User: The target is ribosomal protein L7/L12 from Vibrionaceae.

Target sequence: MQKSQLIAEQKFNVLLTAADGKKVDIIQAVKDATGLSLIESKSVVENLPAVLREKLPKAEAETLEKALEAAGAAVEIKPVQ

Starting nanobody, numbered sequentially: QVQLQESGGGLVQPGGSLRLSCAASGSTSSINMIGWYRQVPGKERELVATIARSGLTVFADSARGRFTISRGNAKNTVYLQMNNLKPEDTAVYYCWSWSASGSSTSTWGQGTQVTVSS

Every effect on binding described here comes from computed structures and interfaces, with nothing measured.

The first trial is V58I+W96K+S104W. Binder V58 rests against target K66 and A67, W96 meets target T63, and S104 has no steady partner. What happens?

Model: The predicted effect is strongly negative, so the start remains the reference. The variant has no reliable placement, leaving its contacts unknown. Trading the W96 ring for a flexible, charged chain may be costly.

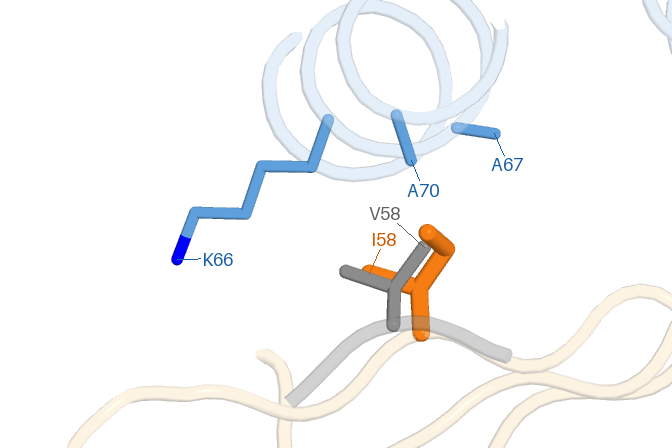
V58I near target K66, A67 and A70, with the old side chain gray, the new orange and target residues blue. Dashes in these pictures mark polar contacts in a single prediction; the text follows the consensus of the predictions, so the two can differ.

User: What about A52K+S54M+S106E? A52 touches target D32, S54 meets Q28 and hydrogen-bonds to D32, and S106 hydrogen-bonds to target E60.

Model: It scores far below the reference, without a dependable pose. Methionine lacks serine's hydroxyl, and glutamate might repel target E60.

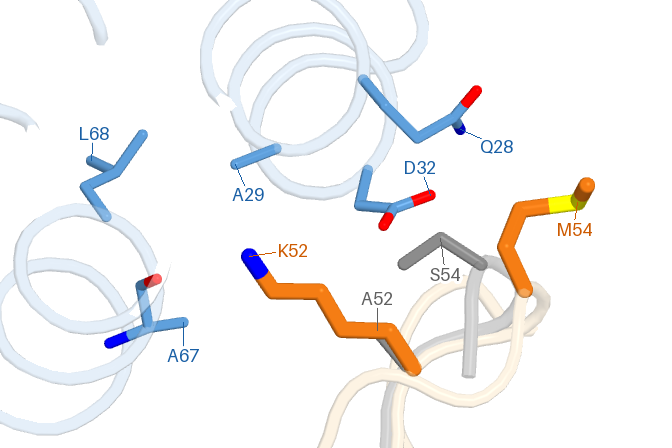
A52K+S54M overlaid on the earlier pose, near target Q28 and D32.

User: Next is N32S+L56Y+A100V. Binder N32 touches target D32, and binder L56 covers target A70 and A71. A100 meets target T34, and its backbone hydrogen-bonds to R53.

Model: This is predicted to bind much more weakly. Its position is uncertain, though the larger tyrosine or valine could crowd the interface.

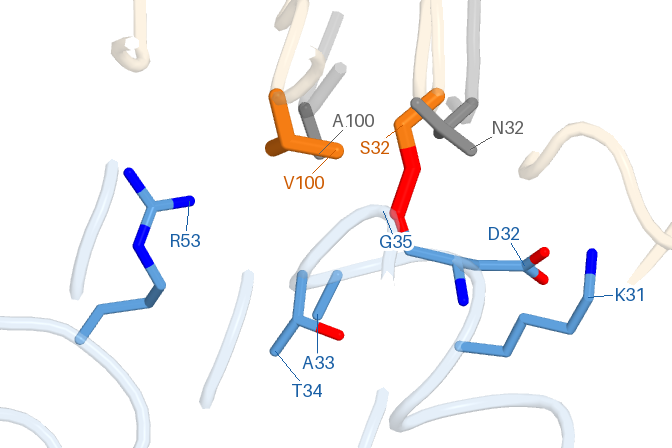
A100V+N32S near target D32, T34 and R53.

User: And A52E+S104A+S106G? A52 lies against target D32, S104 is free, and S106 bonds to target E60.

Model: It comes out behind in the prediction, with no settled pose. Placing glutamate beside the acidic target D32 is a plausible cause.

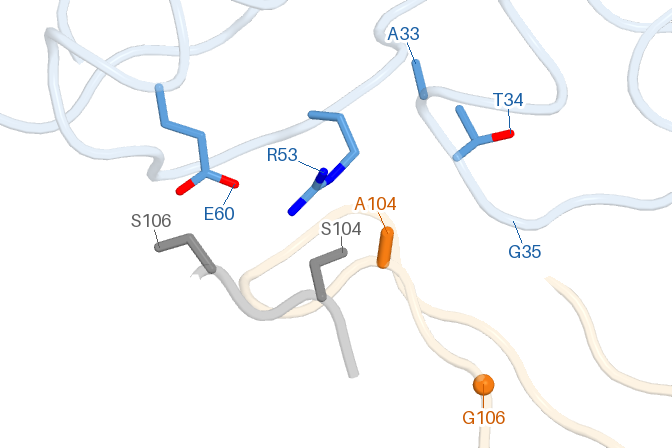
S104A+S106G near target R53 and E60.

User: How does T50A+S54N+S104D fare? T50 grazes target T63, S54 bonds to target D32, and S104 lacks a partner.

Model: The predicted effect is negative, and the new contacts are unresolved. Asparagine can donate a hydrogen bond, but perhaps not with serine's geometry.

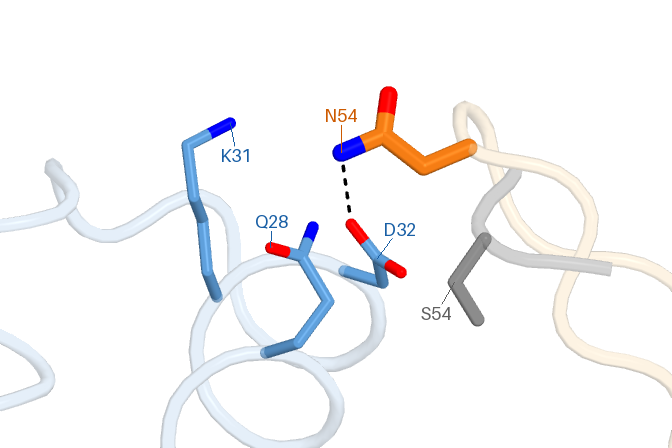
S54N near target Q28, K31 and D32.

User: Consider W98F+A100L+S106W. W98 hydrogen-bonds to the backbone of target A33 and lies against target R53, L56, E60 and L64. A100 meets target T34 and R53, and S106 meets E60.

Model: The variant falls far behind in the prediction and cannot be placed reliably. Phenylalanine lacks tryptophan's ring NH and breadth, while the other changes add bulk, so any of them could disrupt CDR3.

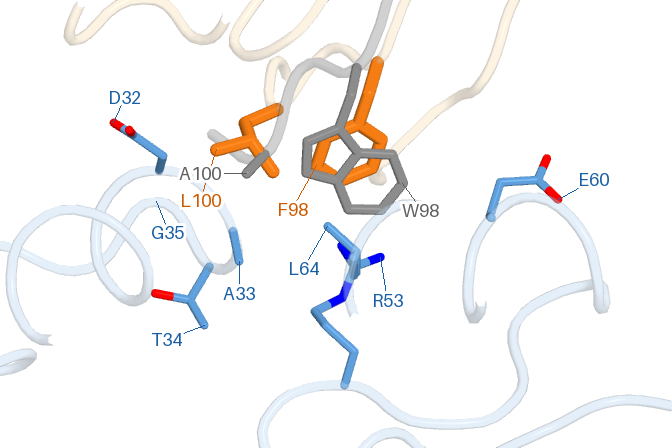
W98F+A100L near target A33, T34, R53 and L64.

User: What of L56Y+V58T+A100V? The old residues touch target A70 and A71, K66 and A67, and T34 and R53, respectively.

Model: Much weaker binding is predicted, again with an uncertain pose. L56Y+A100V recurs from the third trial, which casts suspicion on that pair without separating the two.

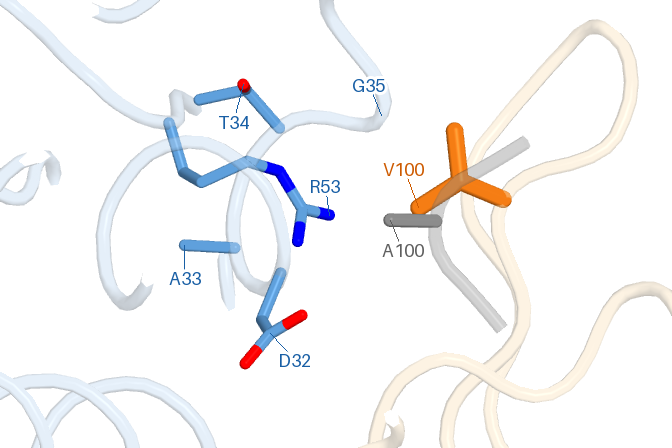
A100V near target T34, G35 and R53.

User: Then comes N32F+L56Y+T57D. Binder N32 meets target D32, binder L56 meets target A70 and A71, and T57 brushes A70.

Model: It scores well below the reference, and no contacts can be trusted. L56Y is again present, suggesting that tyrosine fits poorly there, though it is never changed alone.

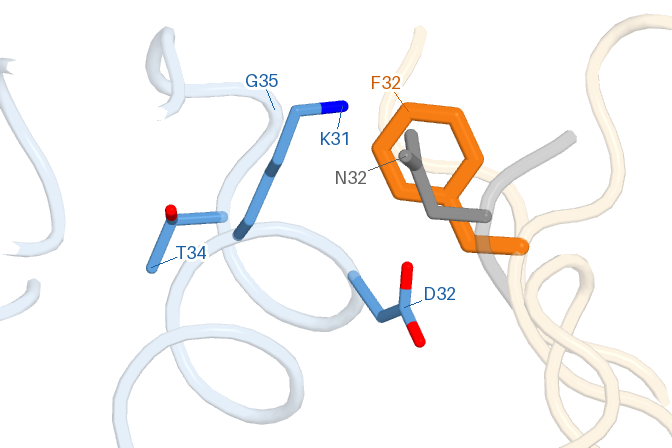
N32F near target K31, D32 and T34.

User: What does A52M+L56N+T105P do? A52 touches target D32, binder L56 covers target A70 and A71, and T105 has no steady contact.

Model: This is predicted to bind more tightly and becomes the reference. M52 lightly touches target D32 and A67, P105 grazes target R53, and N56 has no steady partner. Binder S54 also loses its bond to target D32. These sparse contacts do not explain the gain.

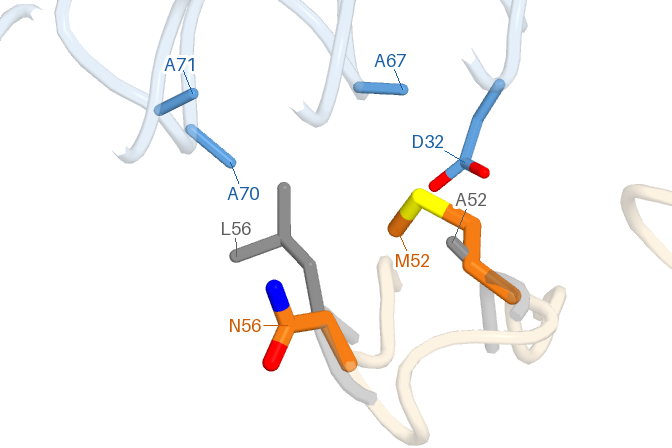
A52M+L56N near target D32, A67, A70 and A71.

User: From that reference, what about T50R+V58L+W96H? T50 skims target T63, V58 meets K66 and A67, and W96 lies against E60 and T63.

Model: The predicted effect is sharply negative, with no credible pose. Arginine may be too long or too near target K66, and histidine offers less surface than tryptophan.

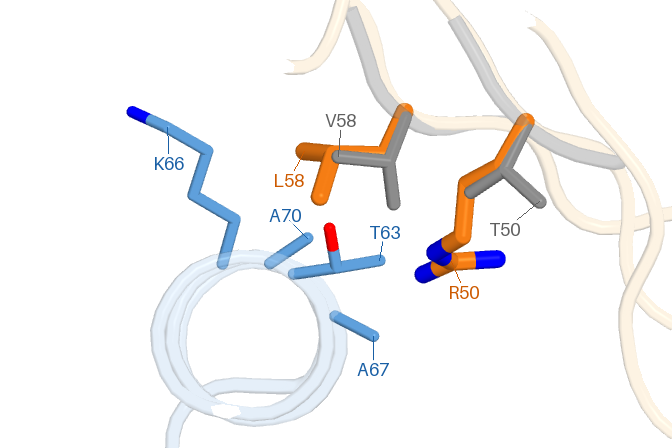
V58L+T50R overlaid on the earlier pose, near target T63, K66 and A67.

User: And M52L+P105V+S106G? M52 brushes target D32 and A67, P105 brushes R53, and S106 hydrogen-bonds to E60.

Model: It lands far below the reference in the prediction. Without a trustworthy pose the cause is unclear, though branched leucine may fit less readily than methionine.

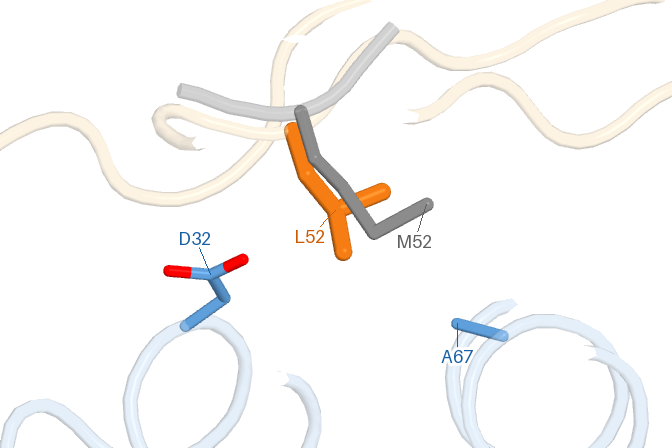
M52L near target D32 and A67.

User: Next is N32D+G102D+S106D. Binder N32 touches target D32, G102 grazes target R53, and S106 bonds to target E60.

Model: Predicted binding is far weaker, and the placement is unresolved. The aspartates at binder positions 32 and 106 would face acidic target residues, so repulsion is a likely contributor.

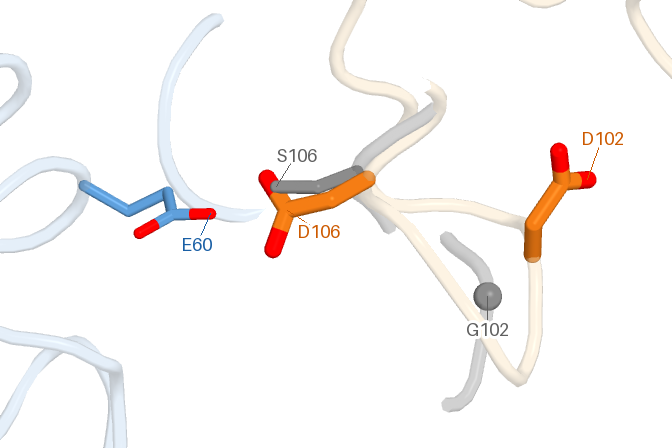
S106D+G102D overlaid on the earlier pose, near target E60.

User: How about M33Y+T50Q+V58W? M33 rests on target D32 and L64, T50 grazes T63, and V58 meets K66 and A67.

Model: It comes out far behind in the prediction, with no dependable pose. Every change adds bulk, possibly more than fits against the target's helices.

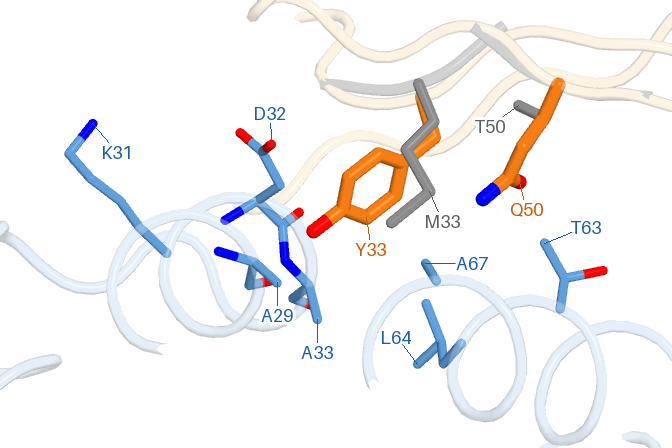
M33Y+T50Q overlaid on the earlier pose, near target D32, T63 and L64.

User: What happens with M52F+P105T+S106G? M52 lightly touches target D32 and A67, P105 skims R53, and S106 bonds to E60.

Model: The predicted effect is strongly positive, making this the reference. The pose shifts: F52 settles against target D32 and A67, the restored T105 lies against target L56 and P57, and the G106 backbone hydrogen-bonds to E60.

Binder S54 and N56 now both hydrogen-bond to target D32, and binder D61 forms a salt bridge with target K66. Meanwhile, binder N32 and M33 leave target D32, and W96 leaves T63.

The ring may fill space that methionine only skims, while replacing proline may free CDR3 to adjust. S106G also appears in variants that score poorly, so its value seems to depend on the accompanying changes.

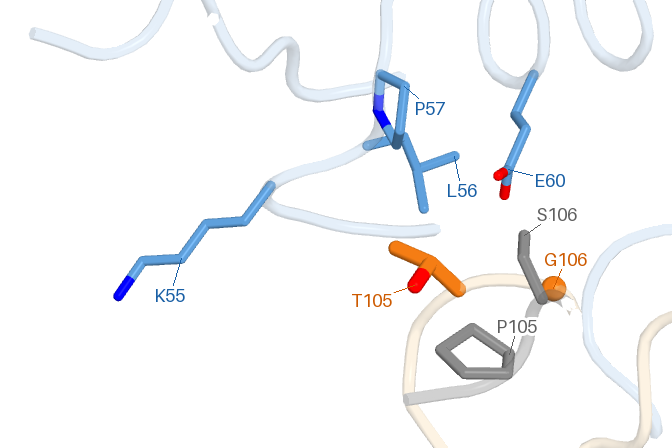
P105T+S106G near target L56, P57 and E60, with the old binder overlaid on the new pose.

User: From there, what about F52Y+W98Y+T105W? F52 meets target D32 and A67, W98 meets T34 and R53, and T105 meets target L56 and P57.

Model: This scores far below the reference and has no clear placement. An added hydroxyl at 52, a smaller ring at 98 or extra bulk at 105 could each spoil the fit.

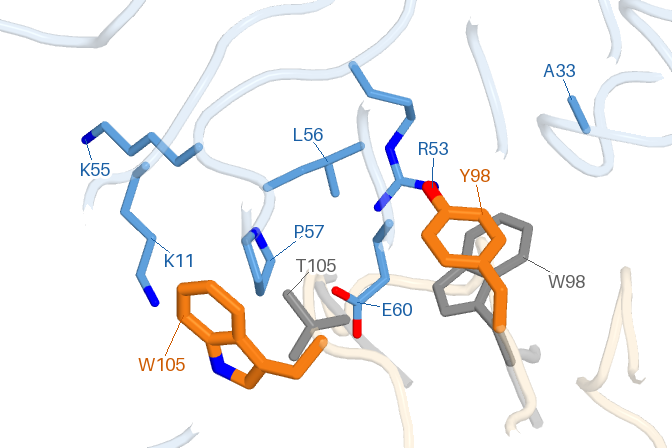
W98Y+T105W near target R53, L56 and P57.

User: And S54T+V58E+S104T? S54 bonds to target D32, V58 rests on K66 and A67, and the S104 backbone bonds to R53.

Model: A large loss is predicted, with the contacts unresolved. Glutamate might pair with target K66, but it would also bring charge against nonpolar A67.

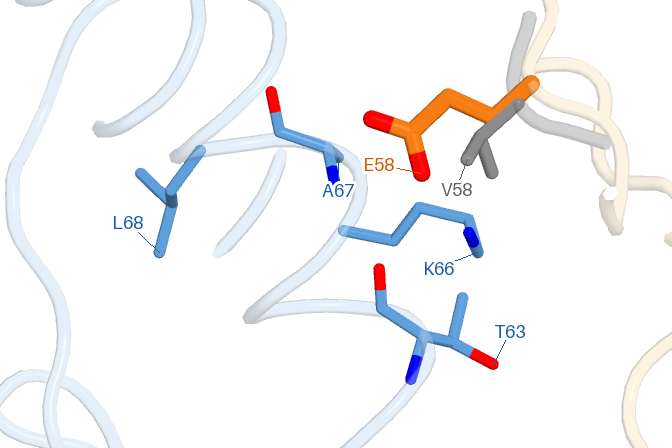
V58E overlaid on the earlier pose, near target K66 and A67.

User: What about F52R+S54N+N56Y? F52 lies against target D32 and A67, while S54 and N56 hydrogen-bond to D32.

Model: It is predicted to bind far more weakly, without a reliable pose. Arginine could attract target D32, but that apparently does not compensate for replacing the ring and both hydrogen-bond partners.

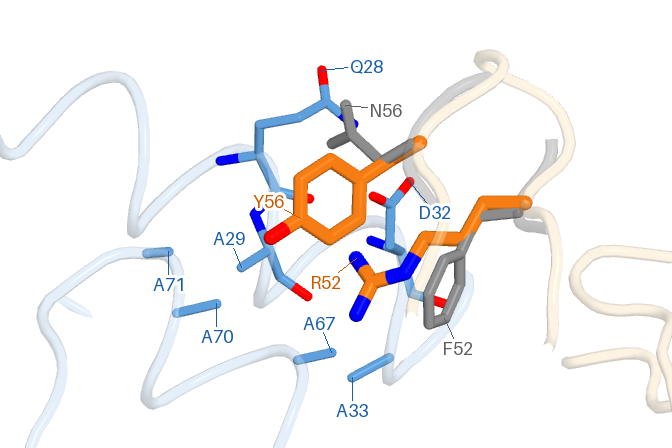
F52R+N56Y overlaid on the earlier pose, near target D32, A67 and A70.

User: Which design is best overall, and what does this target want?

Model: The best carries A52F+L56N+S106G relative to the start. It scores far above the starting design and has a confidently modelled interface.

Final sequence: QVQLQESGGGLVQPGGSLRLSCAASGSTSSINMIGWYRQVPGKERELVATIFRSGNTVFADSARGRFTISRGNAKNTVYLQMNNLKPEDTAVYYCWSWSASGSSTGTWGQGTQVTVSS

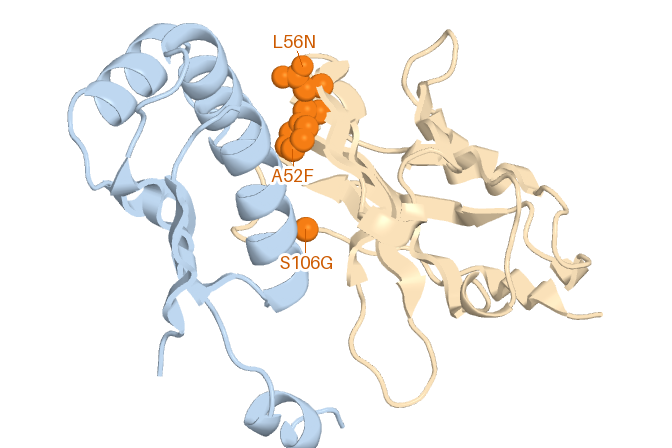
The final complex, with the target pale blue, the binder pale orange and side chains differing from the start as orange spheres.

Because changes come in groups, preferences at single positions are inferences. In CDR2, the predictions favor phenylalanine at 52 against target D32 and A67, small neutral hydrogen-bond donors S54 and N56 facing D32, and compact V58 against K66 and A67.

In CDR3, they favor keeping both tryptophans, with W96 bonding to target E60 and W98 against T34 and R53. Small residues follow: S104 and G106 offer their backbones to target R53 and E60, and T105 meets target L56 and P57.

Binder M33 supplies nonpolar contact with target A33 and L64. From the framework, Y37 meets target A59 and hydrogen-bonds to T63, L47 rests on T63, and D61 pairs with K66, although binder R64 puts a like charge near that lysine.

The predictions disfavor variants with acids facing target D32 or E60, either charge at binder 52, tyrosine at 56, added bulk at 50, 58 or 100, or a replacement for either CDR3 tryptophan.